# Nanobody variants against a Chloroflexota HEAT repeat protein

The target was a HEAT repeat domain-containing protein from Chloroflexota, possibly a single domain of it. The site was mostly helical, with hydrophobic side chains lying among polar and charged ones.

Target sequence: MPEFNEEANKYDELKKMANIATDLQLSGKIRVQAINLLGDMATHESLLVLLNLAANDKLPIEERDLALKRAREIIKKGR

Starting nanobody (VHH) sequence: QVQLVETGGGLVQPGGSLRLSCTASGFTFSDSNMHWVRQAPGKGLEWLSSINSKGRIKSYADSVKGRFTISRDNAKNTLYLQMNSLQPDDTAVYFCARFPFDPSGNLPEYWGQGTQVTVSS

All structures and binding outcomes were computed, not measured. Each candidate was made from the working design, the best variant up to that point, and compared with it. Residues are numbered sequentially along each chain, not by an antibody scheme.

## 1. Phe99Leu

Phe99, in the binder's CDR3, lay against target Leu48 and hydrogen-bonded through its backbone to target Asn52. With leucine in its place, predicted binding was reduced. Both contacts survived, and binder Phe101 even reached target Leu14, so the contacts did not explain the loss. The larger ring may have helped support the loop.

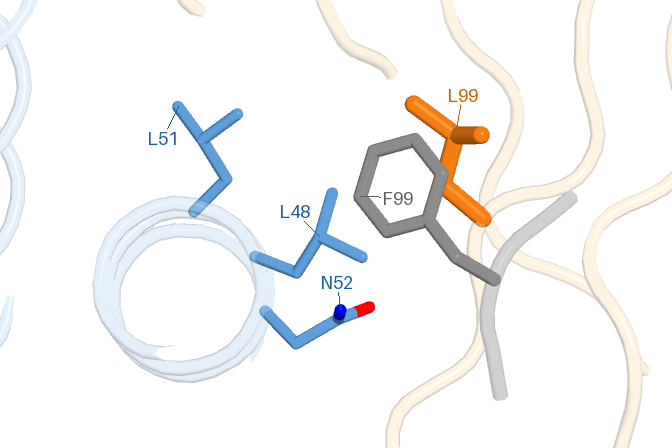
Phe99Leu, with the old side chain in gray, the new one in orange and target Leu48, Leu51 and Asn52 in blue. In every panel, a dashed line is a polar contact in that particular model; the text follows the consensus of the predictions, so the two can differ.

## 2. Asn33Pro

The binder's Asn33, in CDR1, formed a hydrogen bond with target Asn52. The modelled interface deteriorated sharply with proline, and the nanobody could not be placed reliably on the target. Proline restricts the backbone and lacks an amide hydrogen, so it probably disturbed the shape of CDR1.

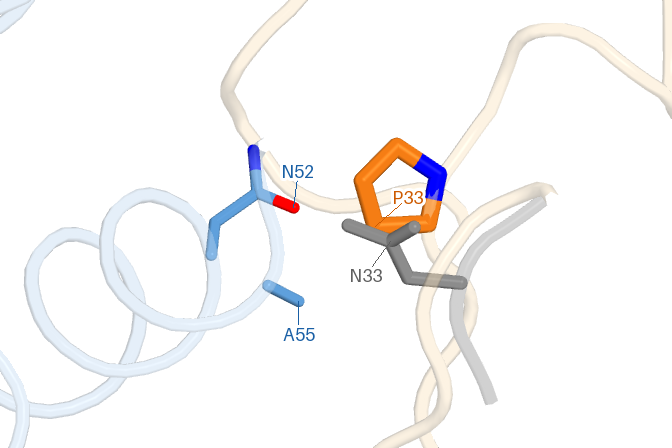
Asn33Pro beside target Asn52 and Ala55.

## 3. Ser50Tyr

Ser50, in the binder's CDR2, only grazed target Leu51. Tyrosine made the modelled interaction much weaker and left no dependable bound arrangement. There was probably too little room for a bulky ring where the small serine had been.

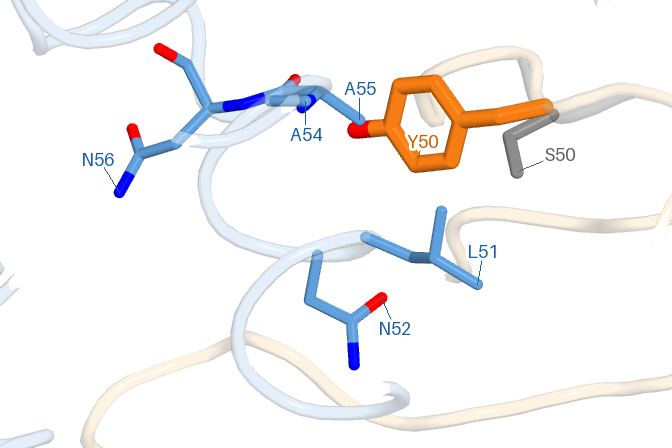
Ser50Tyr laid onto the earlier design's pose, near target Leu51, Asn52 and Ala55.

## 4. Ile57Thr

Ile57, also in CDR2, rested against target Ala55, Asp57 and Arg64. Predicted binding was greatly reduced by threonine, and the starting sequence remained the working design. The complex was too uncertain for new contacts to be read. Threonine is branched like isoleucine but shorter and more polar, so it may have covered this patch poorly.

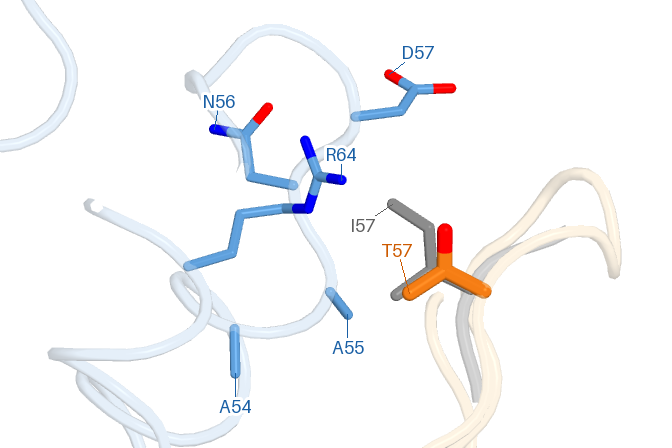
Ile57Thr overlaid on the earlier design's pose, with target Ala55, Asp57 and Arg64.

## 5. Leu107Phe

In CDR3, binder Leu107 touched target Glu45 and Leu48. The modelled interface improved with phenylalanine, and this candidate became the working design. The ring met target Tyr11, Leu14, Lys15 and Val49. Its broad nonpolar surface likely let it span the space between two target helices better than leucine had.

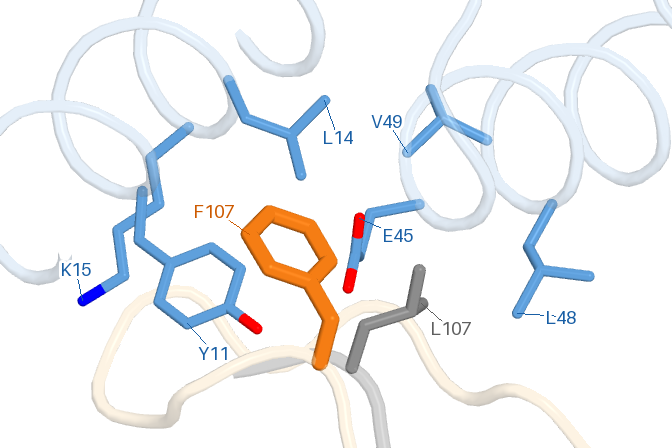
Leu107Phe among target Tyr11, Leu14, Lys15, Glu45, Leu48 and Val49.

## 6. Ile57Thr

Threonine was tried again, now with Phe107 present and binder Ile57 still against target Ala55, Asp57 and Arg64. Predicted binding was reduced, though less severely than before, and isoleucine stayed. Thr57 kept only the contact with Ala55. A new hydrogen bond from binder Asn52 to target Asp57 apparently did not make up for the lost packing.

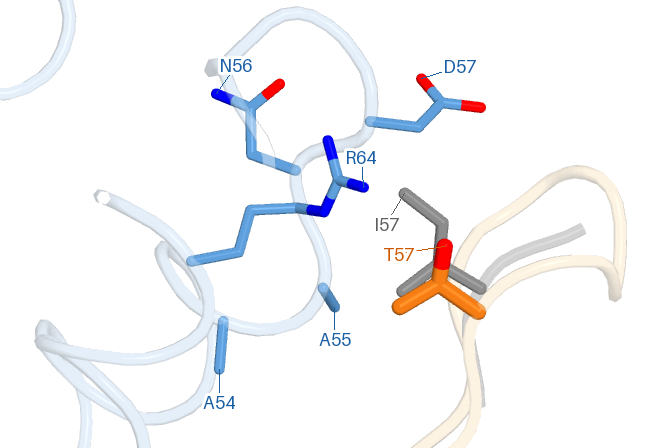
Ile57Thr near target Ala55, Asp57 and Arg64.

## 7. Ile57Tyr

This replacement put a large aromatic side chain where binder Ile57 met target Ala55, Asp57 and Arg64. The modelled interaction became far weaker, and no trustworthy placement emerged. Together with the threonine results, this suggested a spot suited to a medium-sized aliphatic residue.

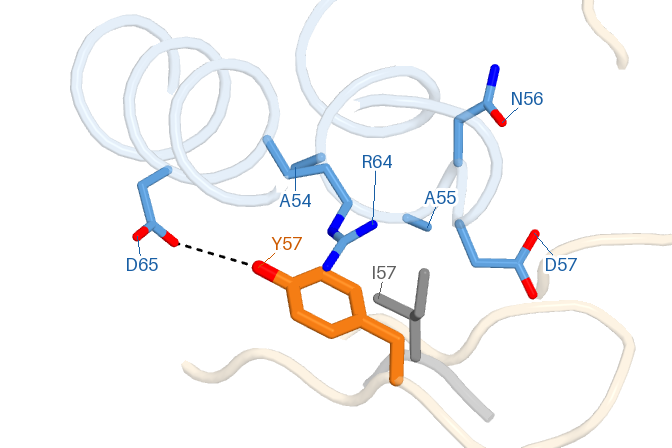
Ile57Tyr with target Ala55, Asp57, Arg64 and Asp65.

## 8. Pro108Arg

Pro108, in the binder's CDR3, had no persistent contact with the target. Arginine improved predicted binding and was carried forward with Phe107.

Arg108 made no lasting contact either, but other binder residues gained some. Asn33 hydrogen-bonded to the backbone of target Asn52, Phe101 reached target Leu14, and Phe107 met target Glu45. Removing the rigid proline may have let the loop settle more closely, although a contribution from the added charge could not be excluded.

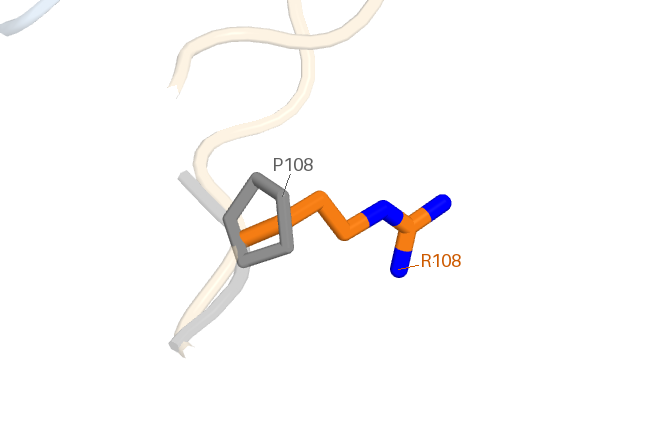
Pro108Arg, with no target residue close enough to be drawn.

## 9. Pro100Thr

Another CDR3 proline, Pro100, likewise had no regular partner on the target. The modelled interaction got stronger with threonine, which joined Phe107 and Arg108 in the working design. Thr100 did not engage the target consistently, so direct contacts gave no explanation. A less constrained loop backbone was one possibility.

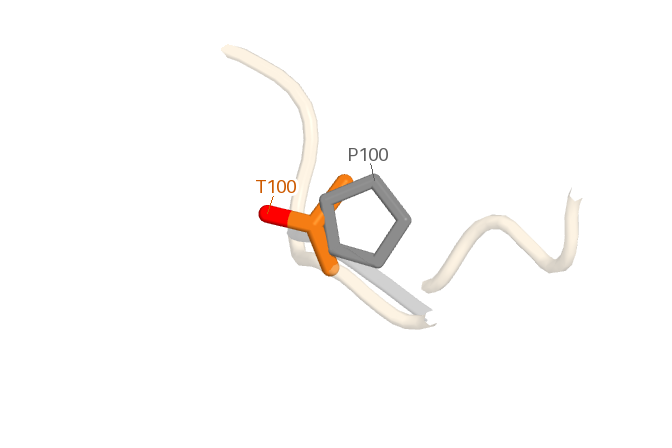
Pro100Thr, with no target residue near enough to appear.

## 10. Phe107Val

By this stage, binder Phe107 sat among target Tyr11, Leu14, Glu45, Leu48 and Val49. With valine, the modelled interface deteriorated markedly. The short side chain reached only Glu45 and Leu48. Binder Glu46 gained a salt bridge to target Arg79, and binder Glu109 no longer lay close to the like charge of target Glu45, but the lost hydrophobic packing seemed to outweigh both changes.

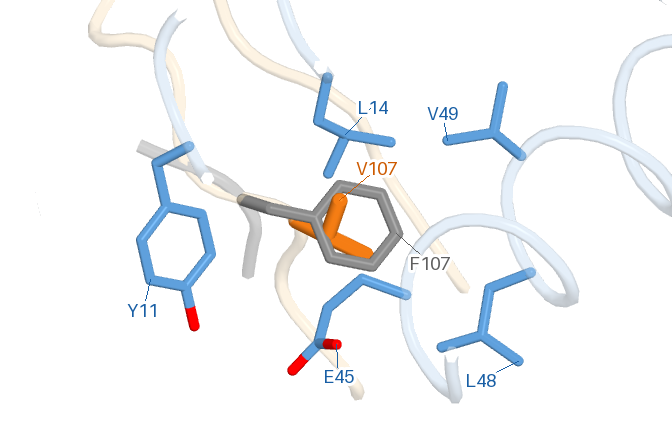
Phe107Val surrounded by target Tyr11, Leu14, Glu45, Leu48 and Val49.

## 11. Ile57Phe

Phenylalanine took the place of binder Ile57, which contacted target Ala55, Asp57 and Arg64. A large reduction in predicted binding followed.

The ring touched Ala55 and Arg64 but not Asp57, and the salt bridge from binder Arg56 to target Asp57 disappeared. Binder Asn33 lost a hydrogen bond to target Asn52 while coming against target Ala55. Since both aromatic residues fared badly here, ring bulk was a likelier cause than tyrosine's hydroxyl.

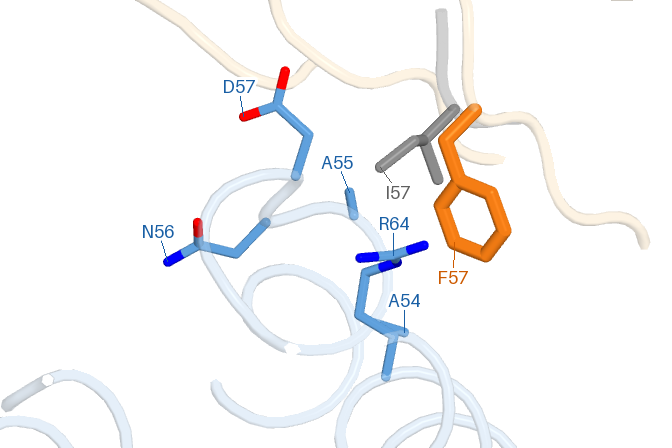
Ile57Phe next to target Ala55, Asp57 and Arg64.

## 12. Ser59Phe

Ser59, in the binder's CDR2, lay against target Leu68. Predicted binding was essentially unchanged with phenylalanine, and serine was retained. The ring kept Leu68 and added target Ala54 and Ala55. Binder Asp62 gained a salt bridge to target Arg72, while binder Asn52 lost its hydrogen bond to target Asp57. The gains and the loss may have cancelled out.

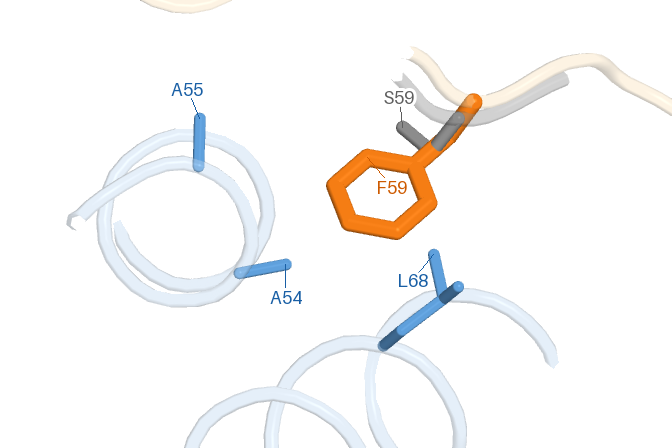
Ser59Phe alongside target Ala54, Ala55 and Leu68.

## 13. Gly105Ala

The binder's Gly105, in CDR3, lightly brushed target Tyr11 and Lys15. Alanine weakened the modelled interaction and was not kept. It rested on Lys15, and the salt bridge from binder Asp62 to target Arg72 appeared, but the one from binder Arg56 to target Asp57 was lost. Glycine may have allowed a turn that was less comfortable for alanine.

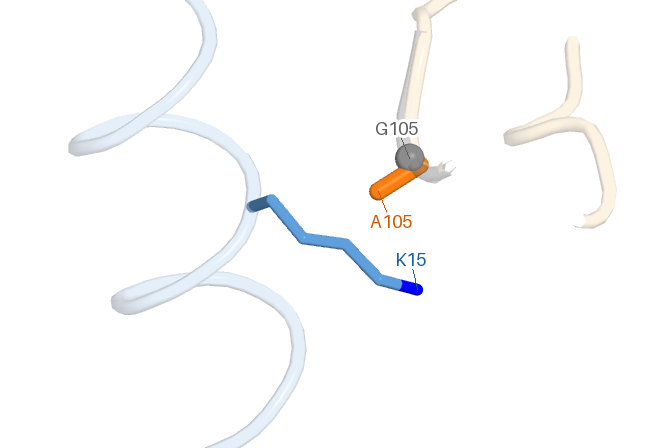
Gly105Ala beside target Lys15.

## 14. Phe107Tyr

This replacement added a hydroxyl to the binder ring that lay among target Tyr11, Leu14, Glu45, Leu48 and Val49. Predicted binding fell steeply. Tyrosine kept those contacts except Val49, and binder Asn106 no longer touched target Tyr11. The hydroxyl probably fitted poorly in this largely nonpolar space, where shedding its water would be costly.

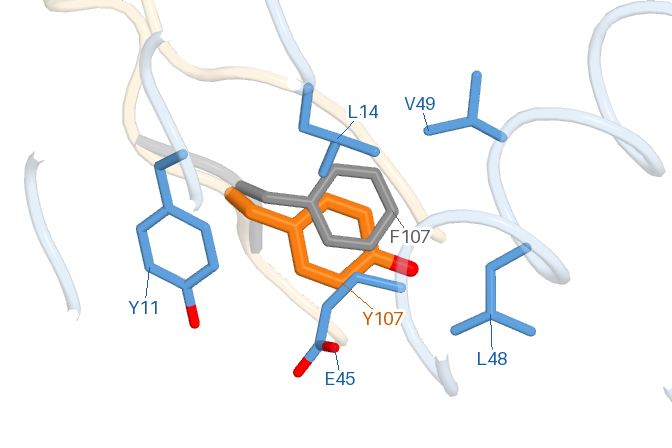
Phe107Tyr with target Tyr11, Leu14, Glu45, Leu48 and Val49.

## 15. Phe99Ala

Alanine removed the ring of binder Phe99, a residue that touched target Leu48 and made a backbone hydrogen bond to target Asn52. The modelled interface deteriorated, although both contacts persisted.

Elsewhere, target Asp57 lost its bonds to binder Asn52 and Arg56, and binder Asn52 bonded to the backbone of target Ala55 instead. Binder Asn33 also lost its bond to the backbone of target Asn52. As with leucine, the result was consistent with the ring supporting the surrounding structure.

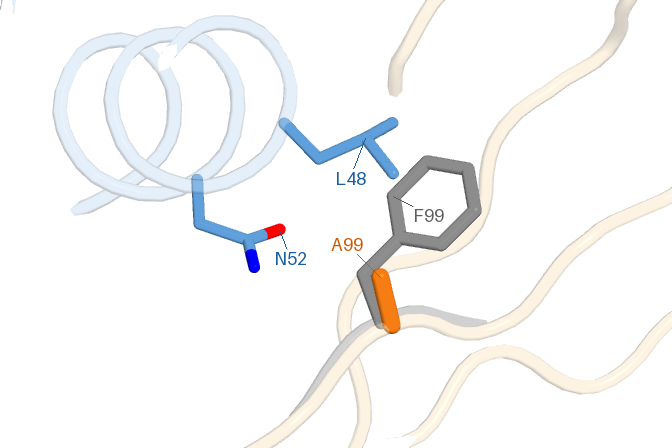
Phe99Ala near target Leu48 and Asn52.

## 16. Asn33Phe

In the working design, binder Asn33 hydrogen-bonded to both the side chain and the backbone of target Asn52. Phenylalanine left predicted binding about the same, so asparagine stayed.

The ring lay against target Asn52 and Asn56. Binder Asn52 gained a hydrogen bond to the backbone of target Ala55, and binder Asp62 paired with target Arg72. These contacts apparently compensated for the lost bonds, supporting a backbone explanation for the earlier proline result.

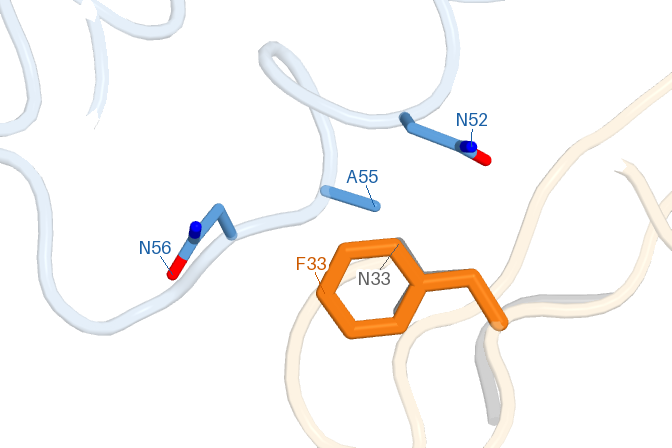
Asn33Phe next to target Asn52, Ala55 and Asn56.

## 17. Phe107Asn

A small polar amide replaced binder Phe107 amid target Tyr11, Leu14, Glu45, Leu48 and Val49. The modelled interaction was much weaker.

Asn107 only skimmed Tyr11 and Leu14. Binder Phe101 lost target Lys15, binder Asn106 lost target Tyr11, and binder Asn33 lost its bond to the backbone of target Asn52, although binder Asp62 gained the salt bridge to target Arg72. The phenyl ring had probably anchored its neighbours as well as making its own contacts.

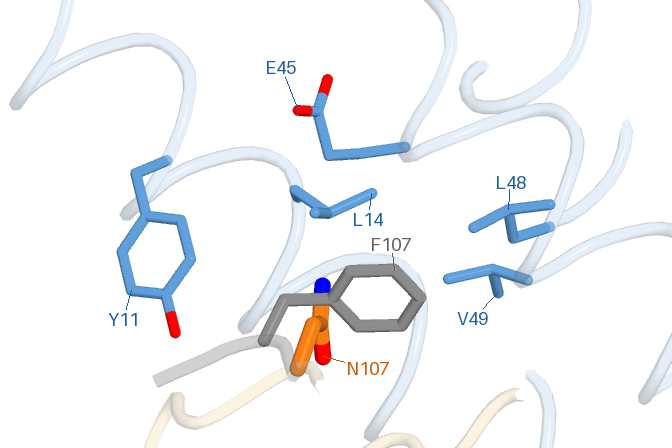
Phe107Asn among target Tyr11, Leu14, Glu45, Leu48 and Val49.

## The resulting design

The best design carried Pro100Thr + Leu107Phe + Pro108Arg, all in CDR3. Its predicted binding was greatly improved over the start, and its interface was modelled with confidence.

Final sequence: QVQLVETGGGLVQPGGSLRLSCTASGFTFSDSNMHWVRQAPGKGLEWLSSINSKGRIKSYADSVKGRFTISRDNAKNTLYLQMNSLQPDDTAVYFCARFTFDPSGNFREYWGQGTQVTVSS

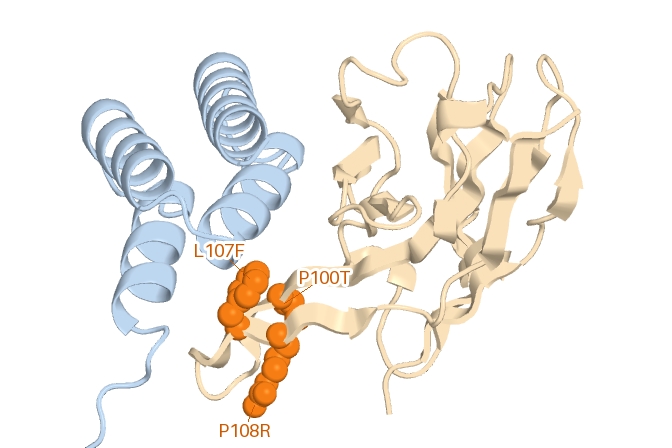
The whole final complex, with the target in pale blue, the binder in pale orange and the side chains that differ from the start as orange spheres.

## What this target wants from a binder

The predictions favored phenylalanine at binder position 107, against target Tyr11, Leu14, Glu45, Leu48 and Val49. Leucine served less well, and valine, asparagine and even tyrosine were far poorer. In the rest of CDR3, they favored Phe99 beside target Leu48, glycine at 105, and threonine and arginine over proline at 100 and 108, where the benefit seemed indirect.

In CDR2, they favored isoleucine at 57, against target Ala55, Asp57 and Arg64. Binder positions 33 and 59 were more tolerant, each accepting phenylalanine without a clear gain. Other parts of the modelled interface were never varied, including binder His35 and Trp47 on target Leu51, binder Phe101 against target Leu14 and Val49, and binder Arg56 paired with target Asp57.

The predictions argued against smaller or more polar side chains at binder position 107, smaller ones at 99, threonine or aromatic rings at 57, tyrosine at 50, alanine at 105 and proline at 33.